The binder covers a patch of the sporulation protein YabP, from Bacilli, formed by two stretches of β-strand and their adjoining loops. This surface offers hydrophobic side chains to pack against and backbone groups available for hydrogen bonds.

Target sequence: MTIHQESARYTISSGDHLVTVRNRKRMDMTSVKSIERFDQEEFYVNTSQGHLLIRGEELRIVHLDVDKGLLTLEGEVKQFQYDESESGLSKSFLHKLFG

Starting minibinder, 94 residues: SESERIVREMRRRVVEAVRAAGGDPEALRAALRRIFEEYARELGAKGVDPKQIENMFLIVQFNLRSKDLGPNAARAMQTISNTRQQFVREVLQQ

The two are predicted to dock like this:
């Protein structure tokens, strides 16, 4: 049993970014790196696949695992969208979303 | 948001406390306890429930970057995590 084989397996798993939305009431996501905005109406989270903007109502964190990068939200999920700006959060992108 | 501003301010104060402690874990723990007490009191007075306060403190820790914590980042992170967990257990989960 080699350390490299298990490290590669865990690295591949921790590199995957998964999002599960259940009944628009619960949202589970992996490979979260930081949480840059968090409100009852919006979350802006940095993930391995880019920044993810989540909009809804009464959003709250149910679980946050800082070591594994796991985030679970509950509330009412209305919209989620990835921000593909080269510099991360851009002013132009924010104007489109917030208005 | 106000919560986002508070989390950014707390993160900055935690980084400053790490740098001011200069690798002394007892000095860091004491400074962190004061920071957590001050913000928990302020947030509680504003009606933020203890679970949400705990989540905000978790976000502060989650958003720390090792390069901002200096040469003793791993030790500092351990002290931050332990102090937060102890504060939550003793003060917020009453």
């Amino acid at each position: 049993m080699t350390i490299h084989q298990e490290s590669a397996r865990y690295t591949i798993s921790s590199g995957d970014h998964l999002v599960t939305v259940r009944n628009r009431k619960r949202m589970d996501m992996t490979s979260v790196k930081s949480i840059e905005r968090f409100d009852q109406e919006e979350f802006y989270v940095n993930t391995s696949q880019g920044h993810l903007l989540i909009r809804g109502e009464e959003l709250r964190i149910v679980h946050l695992d800082v070591d594994k990068g796991l985030l679970t939200l509950e509330g009412e999920v209305k919209q989620f969208q990835y921000d593909e700006s080269e510099s991360g959060l851009s002013k132009s992108f924010l104007h489109k979303l917030f208005g | 948001s106000e919560s986002e501003r508070i989390v950014r301010e707390m993160r900055r104060r935690v980084v400053e406390a790490v740098r001011a402690a200069g690798g002394d874990p007892e000095a860091l723990r004491a400074a962190l306890r004061r920071i957590f007490e001050e913000y928990a009191r302020e947030l509680g007075a504003k009606g933020v429930d203890p679970k949400q306060i705990e989540n905000m403190f978790l976000i502060v820790q989650f958003n720390l970057r090792s390069k901002d914590l200096g040469p003793n980042a791993a030790r500092a992170m351990q002290t931050i995590s332990n102090t937060r967990q102890q504060f939550v257990r003793e003060v917020l989960q009453q």

Binder helix 1 lies against target Phe38, while helix 3 spans the target segments around Ile35 and Ile61. All structures and binding effects here are computed, and none is measured. Each mutant is compared with the parent sequence, meaning the best design so far.

## Mutant 1: Glu4Phe/Gln52His/Gln61Met/Asn63Ser

Per the model, Glu4Phe/Gln52His/Gln61Met/Asn63Ser probably lowers affinity sharply. In the parent, Glu4 and Asn63 hydrogen-bond to the target backbone at Phe38 and Ile35, respectively, while the two glutamines contribute little contact. The mutant cannot be placed reliably on the target, so no single substitution can be blamed.

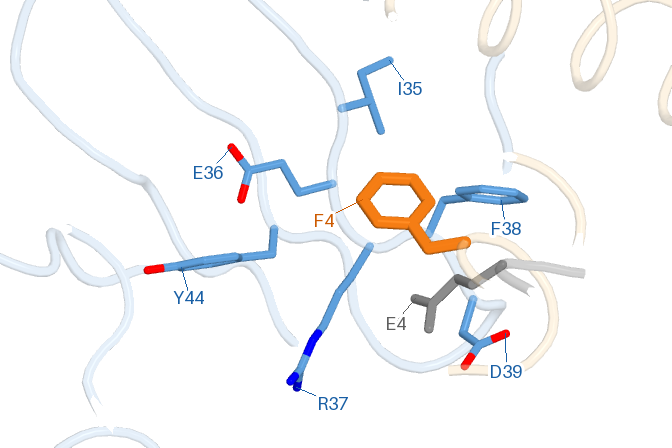
Glu4Phe, overlaid on the parent's pose near target Arg37, Phe38 and Asp39, with the old side chain gray, the new one orange and target residues blue. The close-ups each come from a single predicted structure, whose polar contacts are dashed; the description keeps to bonds found in a majority of the models.

## Mutant 2: Asn63Ile

Asn63Ile leads to a large predicted loss of affinity. Binder Asn63 rests on target Ser34 and hydrogen-bonds to the backbone of Ile35. An isoleucine side chain cannot form that bond, which plausibly contributes to the loss, although the mutant has no dependable pose to inspect.

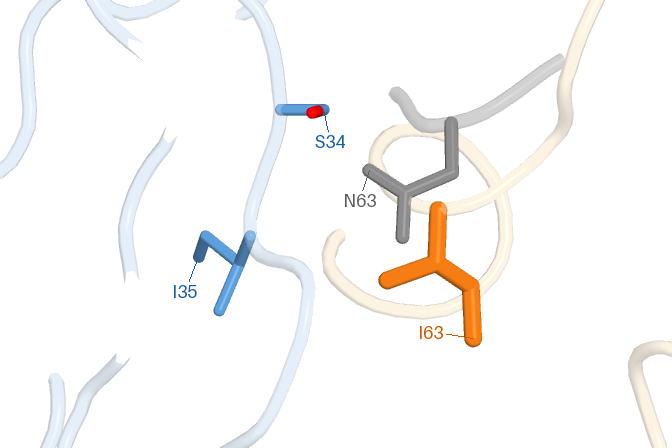
Asn63Ile beside target Ser34 and Ile35.

## Mutant 3: Leu58Lys

Leu58Lys is predicted to be a major improvement. Leucine only grazes target Leu64 and Val66, whereas lysine packs against both and hydrogen-bonds to the Leu64 backbone. Lysine appears to suit this site because its methylene chain can cover hydrophobic surface while its amino group reaches a carbonyl. This mutant becomes the parent sequence.

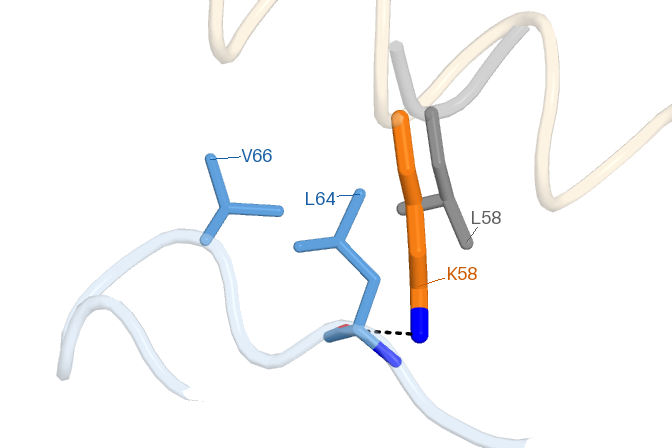
Leu58Lys beside target Leu64 and Val66.

## Mutant 4: Ser3Gln

The model indicates that Ser3Gln probably boosts affinity. Both side chains contact target Phe38 from helix 1. The longer glutamine may cover the ring better, but no new partner accounts for the gain. Gln3 is carried forward with Lys58.

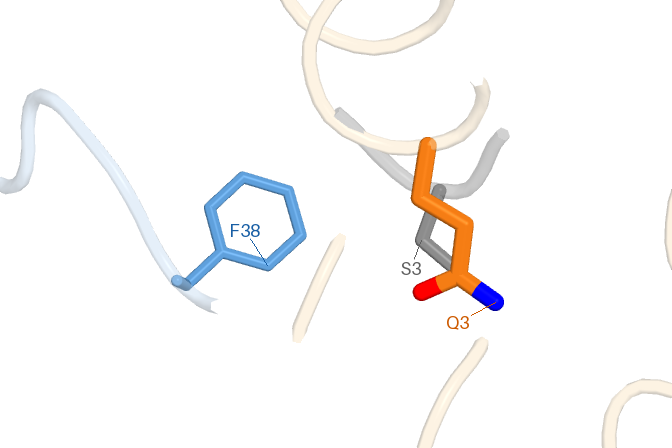
Ser3Gln beside target Phe38.

## Mutant 5: Asn55Ile/Phe62Gln/Asn63Gly/Thr83Val

With Asn55Ile/Phe62Gln/Asn63Gly/Thr83Val, predicted affinity falls steeply. Ile55 still touches target Ile61 but loses the hydrogen bond to its backbone. Gln62 bonds to the target backbone at Val32 while giving up packing that includes Ile35 and Leu64. Gly63 loses the bond to target Ile35, and position 83 remains without a stable contact. Reduced packing, missing bonds and glycine's tendency to loosen a helix could all contribute.

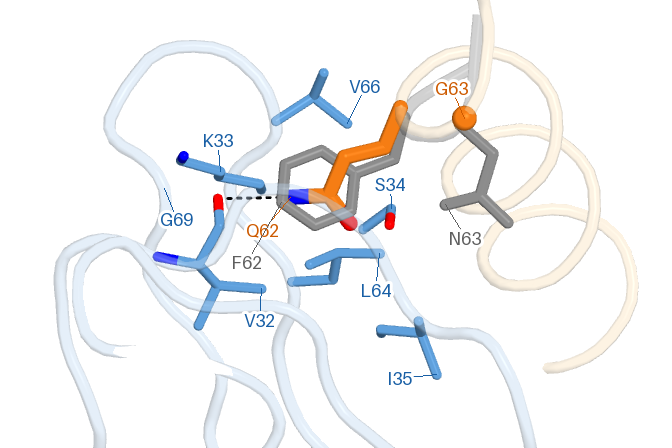
Phe62Gln/Asn63Gly near target Val32, Ser34, Ile35 and Leu64.

## Mutant 6: Val7Trp/Asn55Leu/Lys58Ala/Gln61Trp

Val7Trp/Asn55Leu/Lys58Ala/Gln61Trp is expected to be a severe setback. It removes the side chains that bond to the target backbone at Ile61 and Leu64, and puts bulky tryptophans at positions near target Phe38 and Val66. No reliable pose emerges, so lost bonds and crowding remain conjectures.

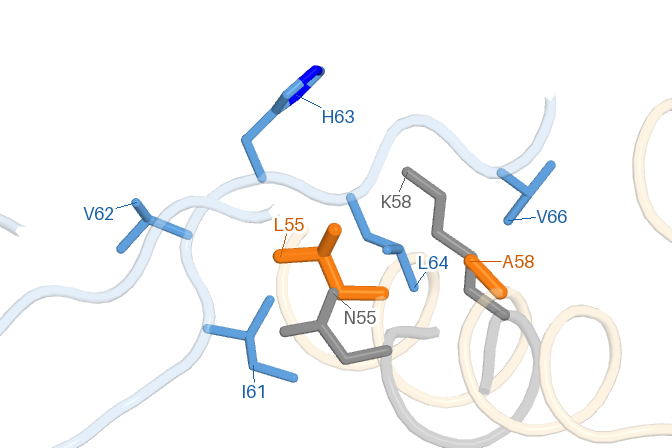
Asn55Leu/Lys58Ala near target Ile61, Leu64 and Val66.

## Mutant 7: Glu4Phe

According to the model, Glu4Phe alone probably lowers affinity. Phe4 keeps contact with target Arg37 and Phe38, adds Glu36, and removes a negative charge near Asp39. It also forfeits the hydrogen bond to the Phe38 backbone. Binder Ser1 takes up that bond and touches target Asp39, but apparently does not compensate in this parent.

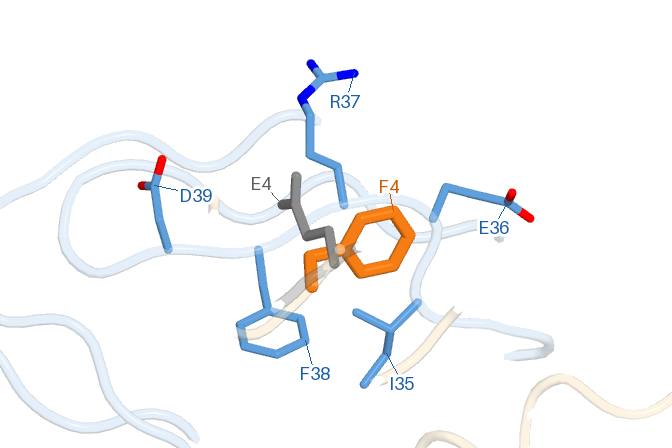
Glu4Phe beside target Glu36, Arg37, Phe38 and Asp39.

## Mutant 8: Asn55His

Asn55His gives a predicted loss of affinity. Like asparagine, histidine lies against target Ile61 and hydrogen-bonds to its backbone, so the contacts do not explain the difference.

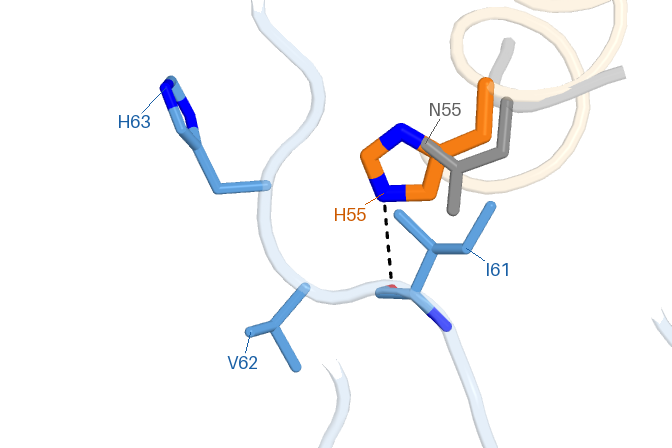
Asn55His beside target Ile61, Val62 and His63.

## Mutant 9: Ser1His/Asn55Phe/Met56Phe/Ile59Val

Ser1His/Asn55Phe/Met56Phe/Ile59Val is likely a large setback for computed binding. Phe55 spreads across the target from Ile61 to Leu64, Phe56 settles against Phe38, and His1, like serine, only brushes Asp39. However, Val59 no longer reaches target Ile61, and binder positions 4 and 55 both lose their bonds to the target backbone. The added aromatic contact seems insufficient to offset these losses.

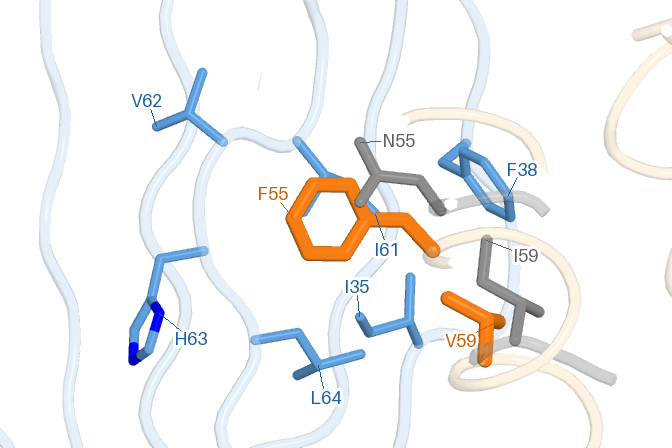
Asn55Phe/Ile59Val near target Ile35, Phe38 and Ile61 through Leu64.

## Mutant 10: Ile59Leu/Phe62Arg/Asn63Tyr/Arg84Gln

In the model, Ile59Leu/Phe62Arg/Asn63Tyr/Arg84Gln probably weakens binding greatly. Leu59 adds contact with target Leu64, Arg62 bonds to the target backbone at Val32, Lys33 and Val66, and binder Arg11 gains a salt bridge to Glu36 and a bond to Ile35. In exchange, position 62 stops packing on target Ile35, positions 58 and 63 lose their hydrogen bonds, and Gln84 drops a faint contact with Val66. The new polar interactions may be worth less than those displaced, since charged groups are costly to remove from water.

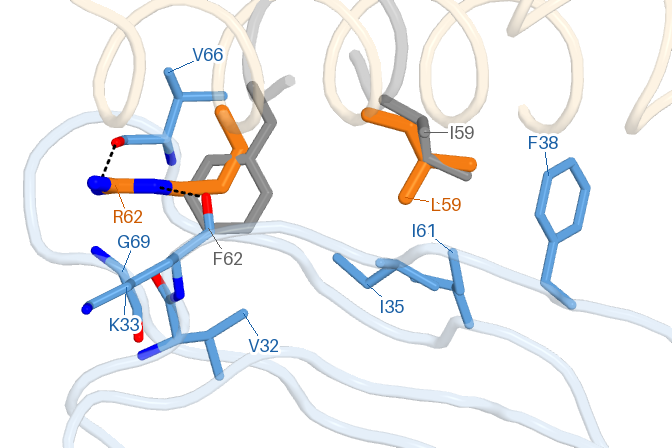
Ile59Leu/Phe62Arg near target Val32, Lys33, Ile35, Phe38 and Val66.

## Mutant 11: Ile59Val/Phe62Leu/Asn63Leu/Arg65Lys

Ile59Val/Phe62Leu/Asn63Leu/Arg65Lys results in lower predicted affinity. Val59 loses target Ile61, while Leu62 covers fewer target residues but retains Ser34, Ile35, Leu64 and Val66. Lys65 scarcely reaches target Glu36. Leu63 cannot bond to the Ile35 backbone, making it a reasonable suspect given mutant 2, though its effect is not isolated.

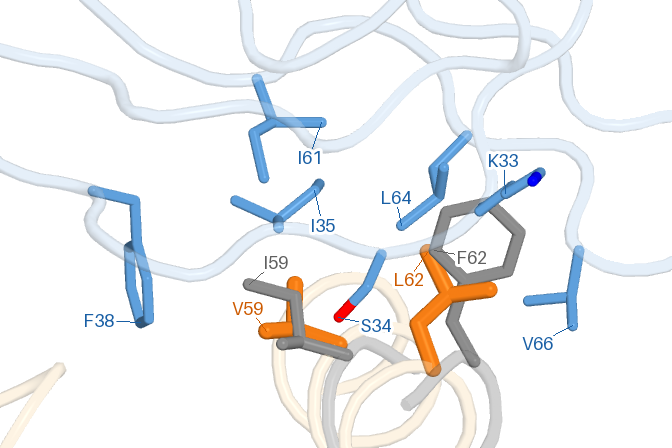
Ile59Val/Phe62Leu near target Ile35, Phe38, Ile61 and Leu64.

## Mutant 12: Phe62Gln

Phe62Gln alone is predicted to be a serious setback. Phe62 bridges both target segments, touching Val32 through Ile35 as well as Leu64, Val66 and Gly69. The mutant adopts a different pose, with Gln62 against target Arg60 and making a backbone hydrogen bond with Gln40. This suggests that a hydrophobic residue here helps fix the binder in place.

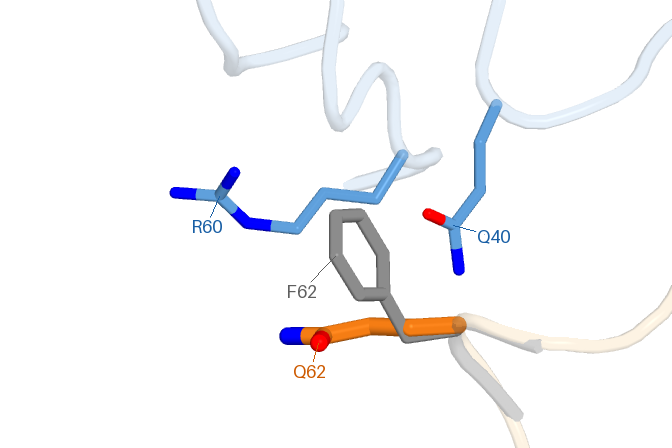
Phe62Gln near target Gln40 and Arg60, with the parent binder overlaid on the mutant's pose.

## Mutant 13: Glu4Phe/Asn55Ile/Ile59Val/Phe62Leu

Per the model, Glu4Phe/Asn55Ile/Ile59Val/Phe62Leu probably boosts affinity. Phe4 covers target Glu36 through Phe38, and binder Ser1 again takes over the bond to the Phe38 backbone. Ile55 gives up its hydrogen bond but packs against target Ile61 and Val62. Val59 keeps target Ile35 and exchanges Phe38 and Ile61 for Leu64. Leu62 still bridges the two segments, and binder Gln61 now rests on target Val66.

Each substitution has already appeared in a losing mutant, and Glu4Phe is unfavorable alone. They may succeed together because the hydrophobic face repacks while Lys58 and Asn63 keep their bonds, but none can take individual credit. All four enter the parent sequence.

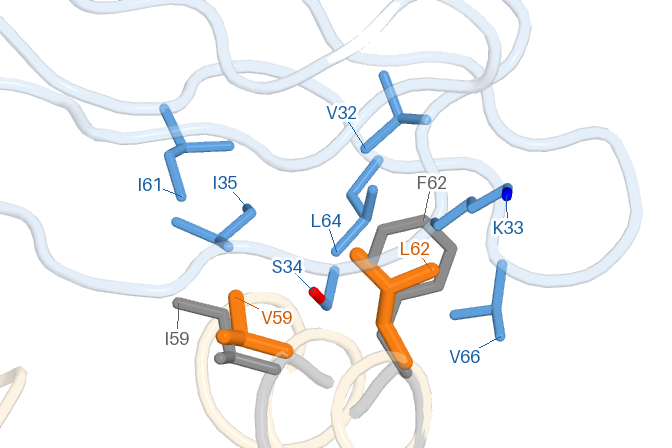
Ile59Val/Phe62Leu near target Lys33, Ile35, Leu64 and Val66.

## Mutant 14: Ser1Asn

Ser1Asn leaves predicted affinity about level. Asn1 keeps the contact with target Asp39 but lacks the bond to the Phe38 backbone, suggesting that this bond from the chain's end adds little. The parent retains serine.

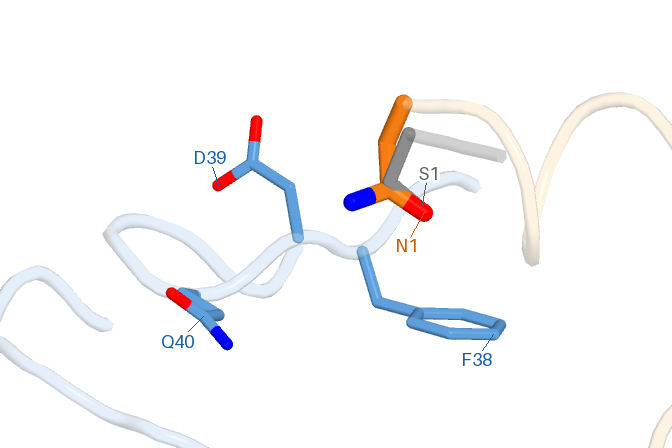
Ser1Asn beside target Phe38, Asp39 and Gln40.

## Mutant 15: Phe4Glu/Gln61Lys/Asn63His/Thr79Leu

Phe4Glu/Gln61Lys/Asn63His/Thr79Leu is expected to be a major setback. Glu4 recovers its bond to target Phe38 but again brings negative charge near Asp39. Lys61 trades packing on target Val66 for a salt bridge with Asp67, His63 preserves the bond to Ile35, and Leu79 has no stable contact. Elsewhere, binder Val59 shifts from target Ile35 to Phe38, and Gln52 bonds to the Ile61 backbone. Helix 3 may be seated less well, but the contacts identify no single cause.

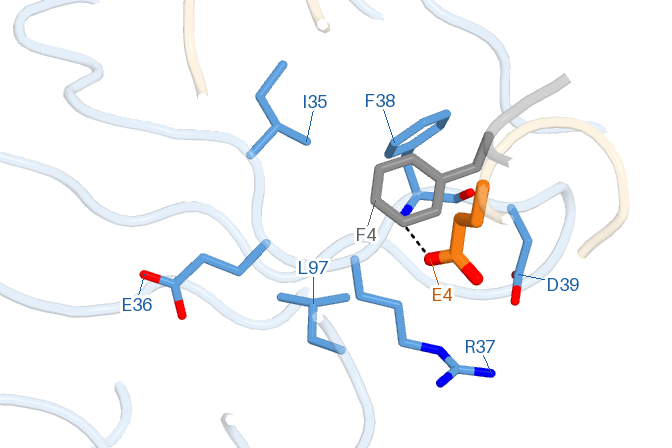
Phe4Glu beside target Glu36, Arg37, Phe38 and Asp39.

## Mutant 16: Gln61Glu

The model suggests that Gln61Glu probably does not alter affinity. Glutamate packs against target Val66 as glutamine does, and the nearby negative charge of target Asp67 appears tolerable. Gln61 stays in the parent.

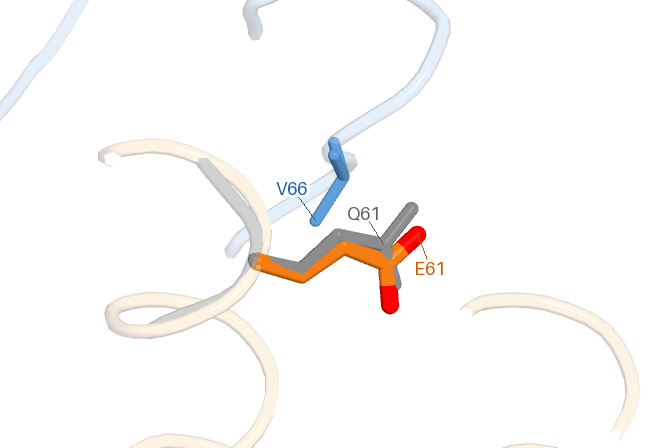
Gln61Glu beside target Val66.

## Mutant 17: Lys51Val

Lys51Val yields roughly the same predicted affinity as the parent. Lysine only skims target Val62 and valine makes no lasting contact, consistent with a peripheral position. The substitution is not kept.

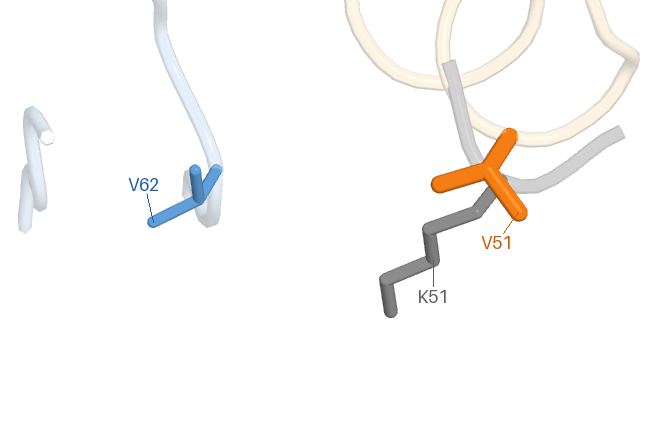
Lys51Val near target Val62.

## The design and its interface

The best design overall is mutant 13, which carries Ser3Gln/Glu4Phe/Asn55Ile/Leu58Lys/Ile59Val/Phe62Leu relative to the start. It is predicted to bind far better, with a confidently modelled interface.

Final sequence: SEQFRIVREMRRRVVEAVRAAGGDPEALRAALRRIFEEYARELGAKGVDPKQIEIMFKVVQLNLRSKDLGPNAARAMQTISNTRQQFVREVLQQ

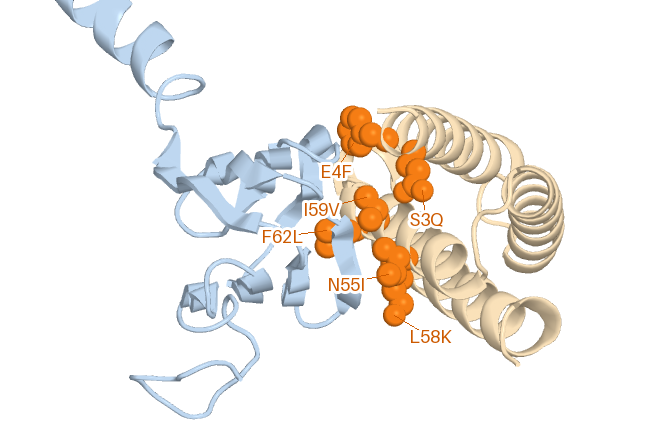
The whole final complex, with the target pale blue, the binder pale orange and side chains that differ from the start as orange spheres.

The predictions favor a hydrophobic face on helix 3, accompanied by side chains that bond to the target backbone. Binder Lys58, which reaches target Leu64, and Asn63, which reaches Ile35, both have support from single substitutions. Position 62 favors a hydrophobic residue spanning target Ile35, Leu64 and Val66, either phenylalanine or, alongside Phe4, Ile55 and Val59, leucine. On helix 1, Gln3, Phe4 and Val7 gather around target Phe38, although Phe4 is favored only in that combination. Positions 1, 51 and 61 tolerate the single substitutions tried.

The predictions argue against replacing Asn63 or Lys58, putting a polar or charged residue at position 62, or using histidine at position 55. They also disfavor mutants that gain aromatic contacts or salt bridges while disturbing several existing interactions.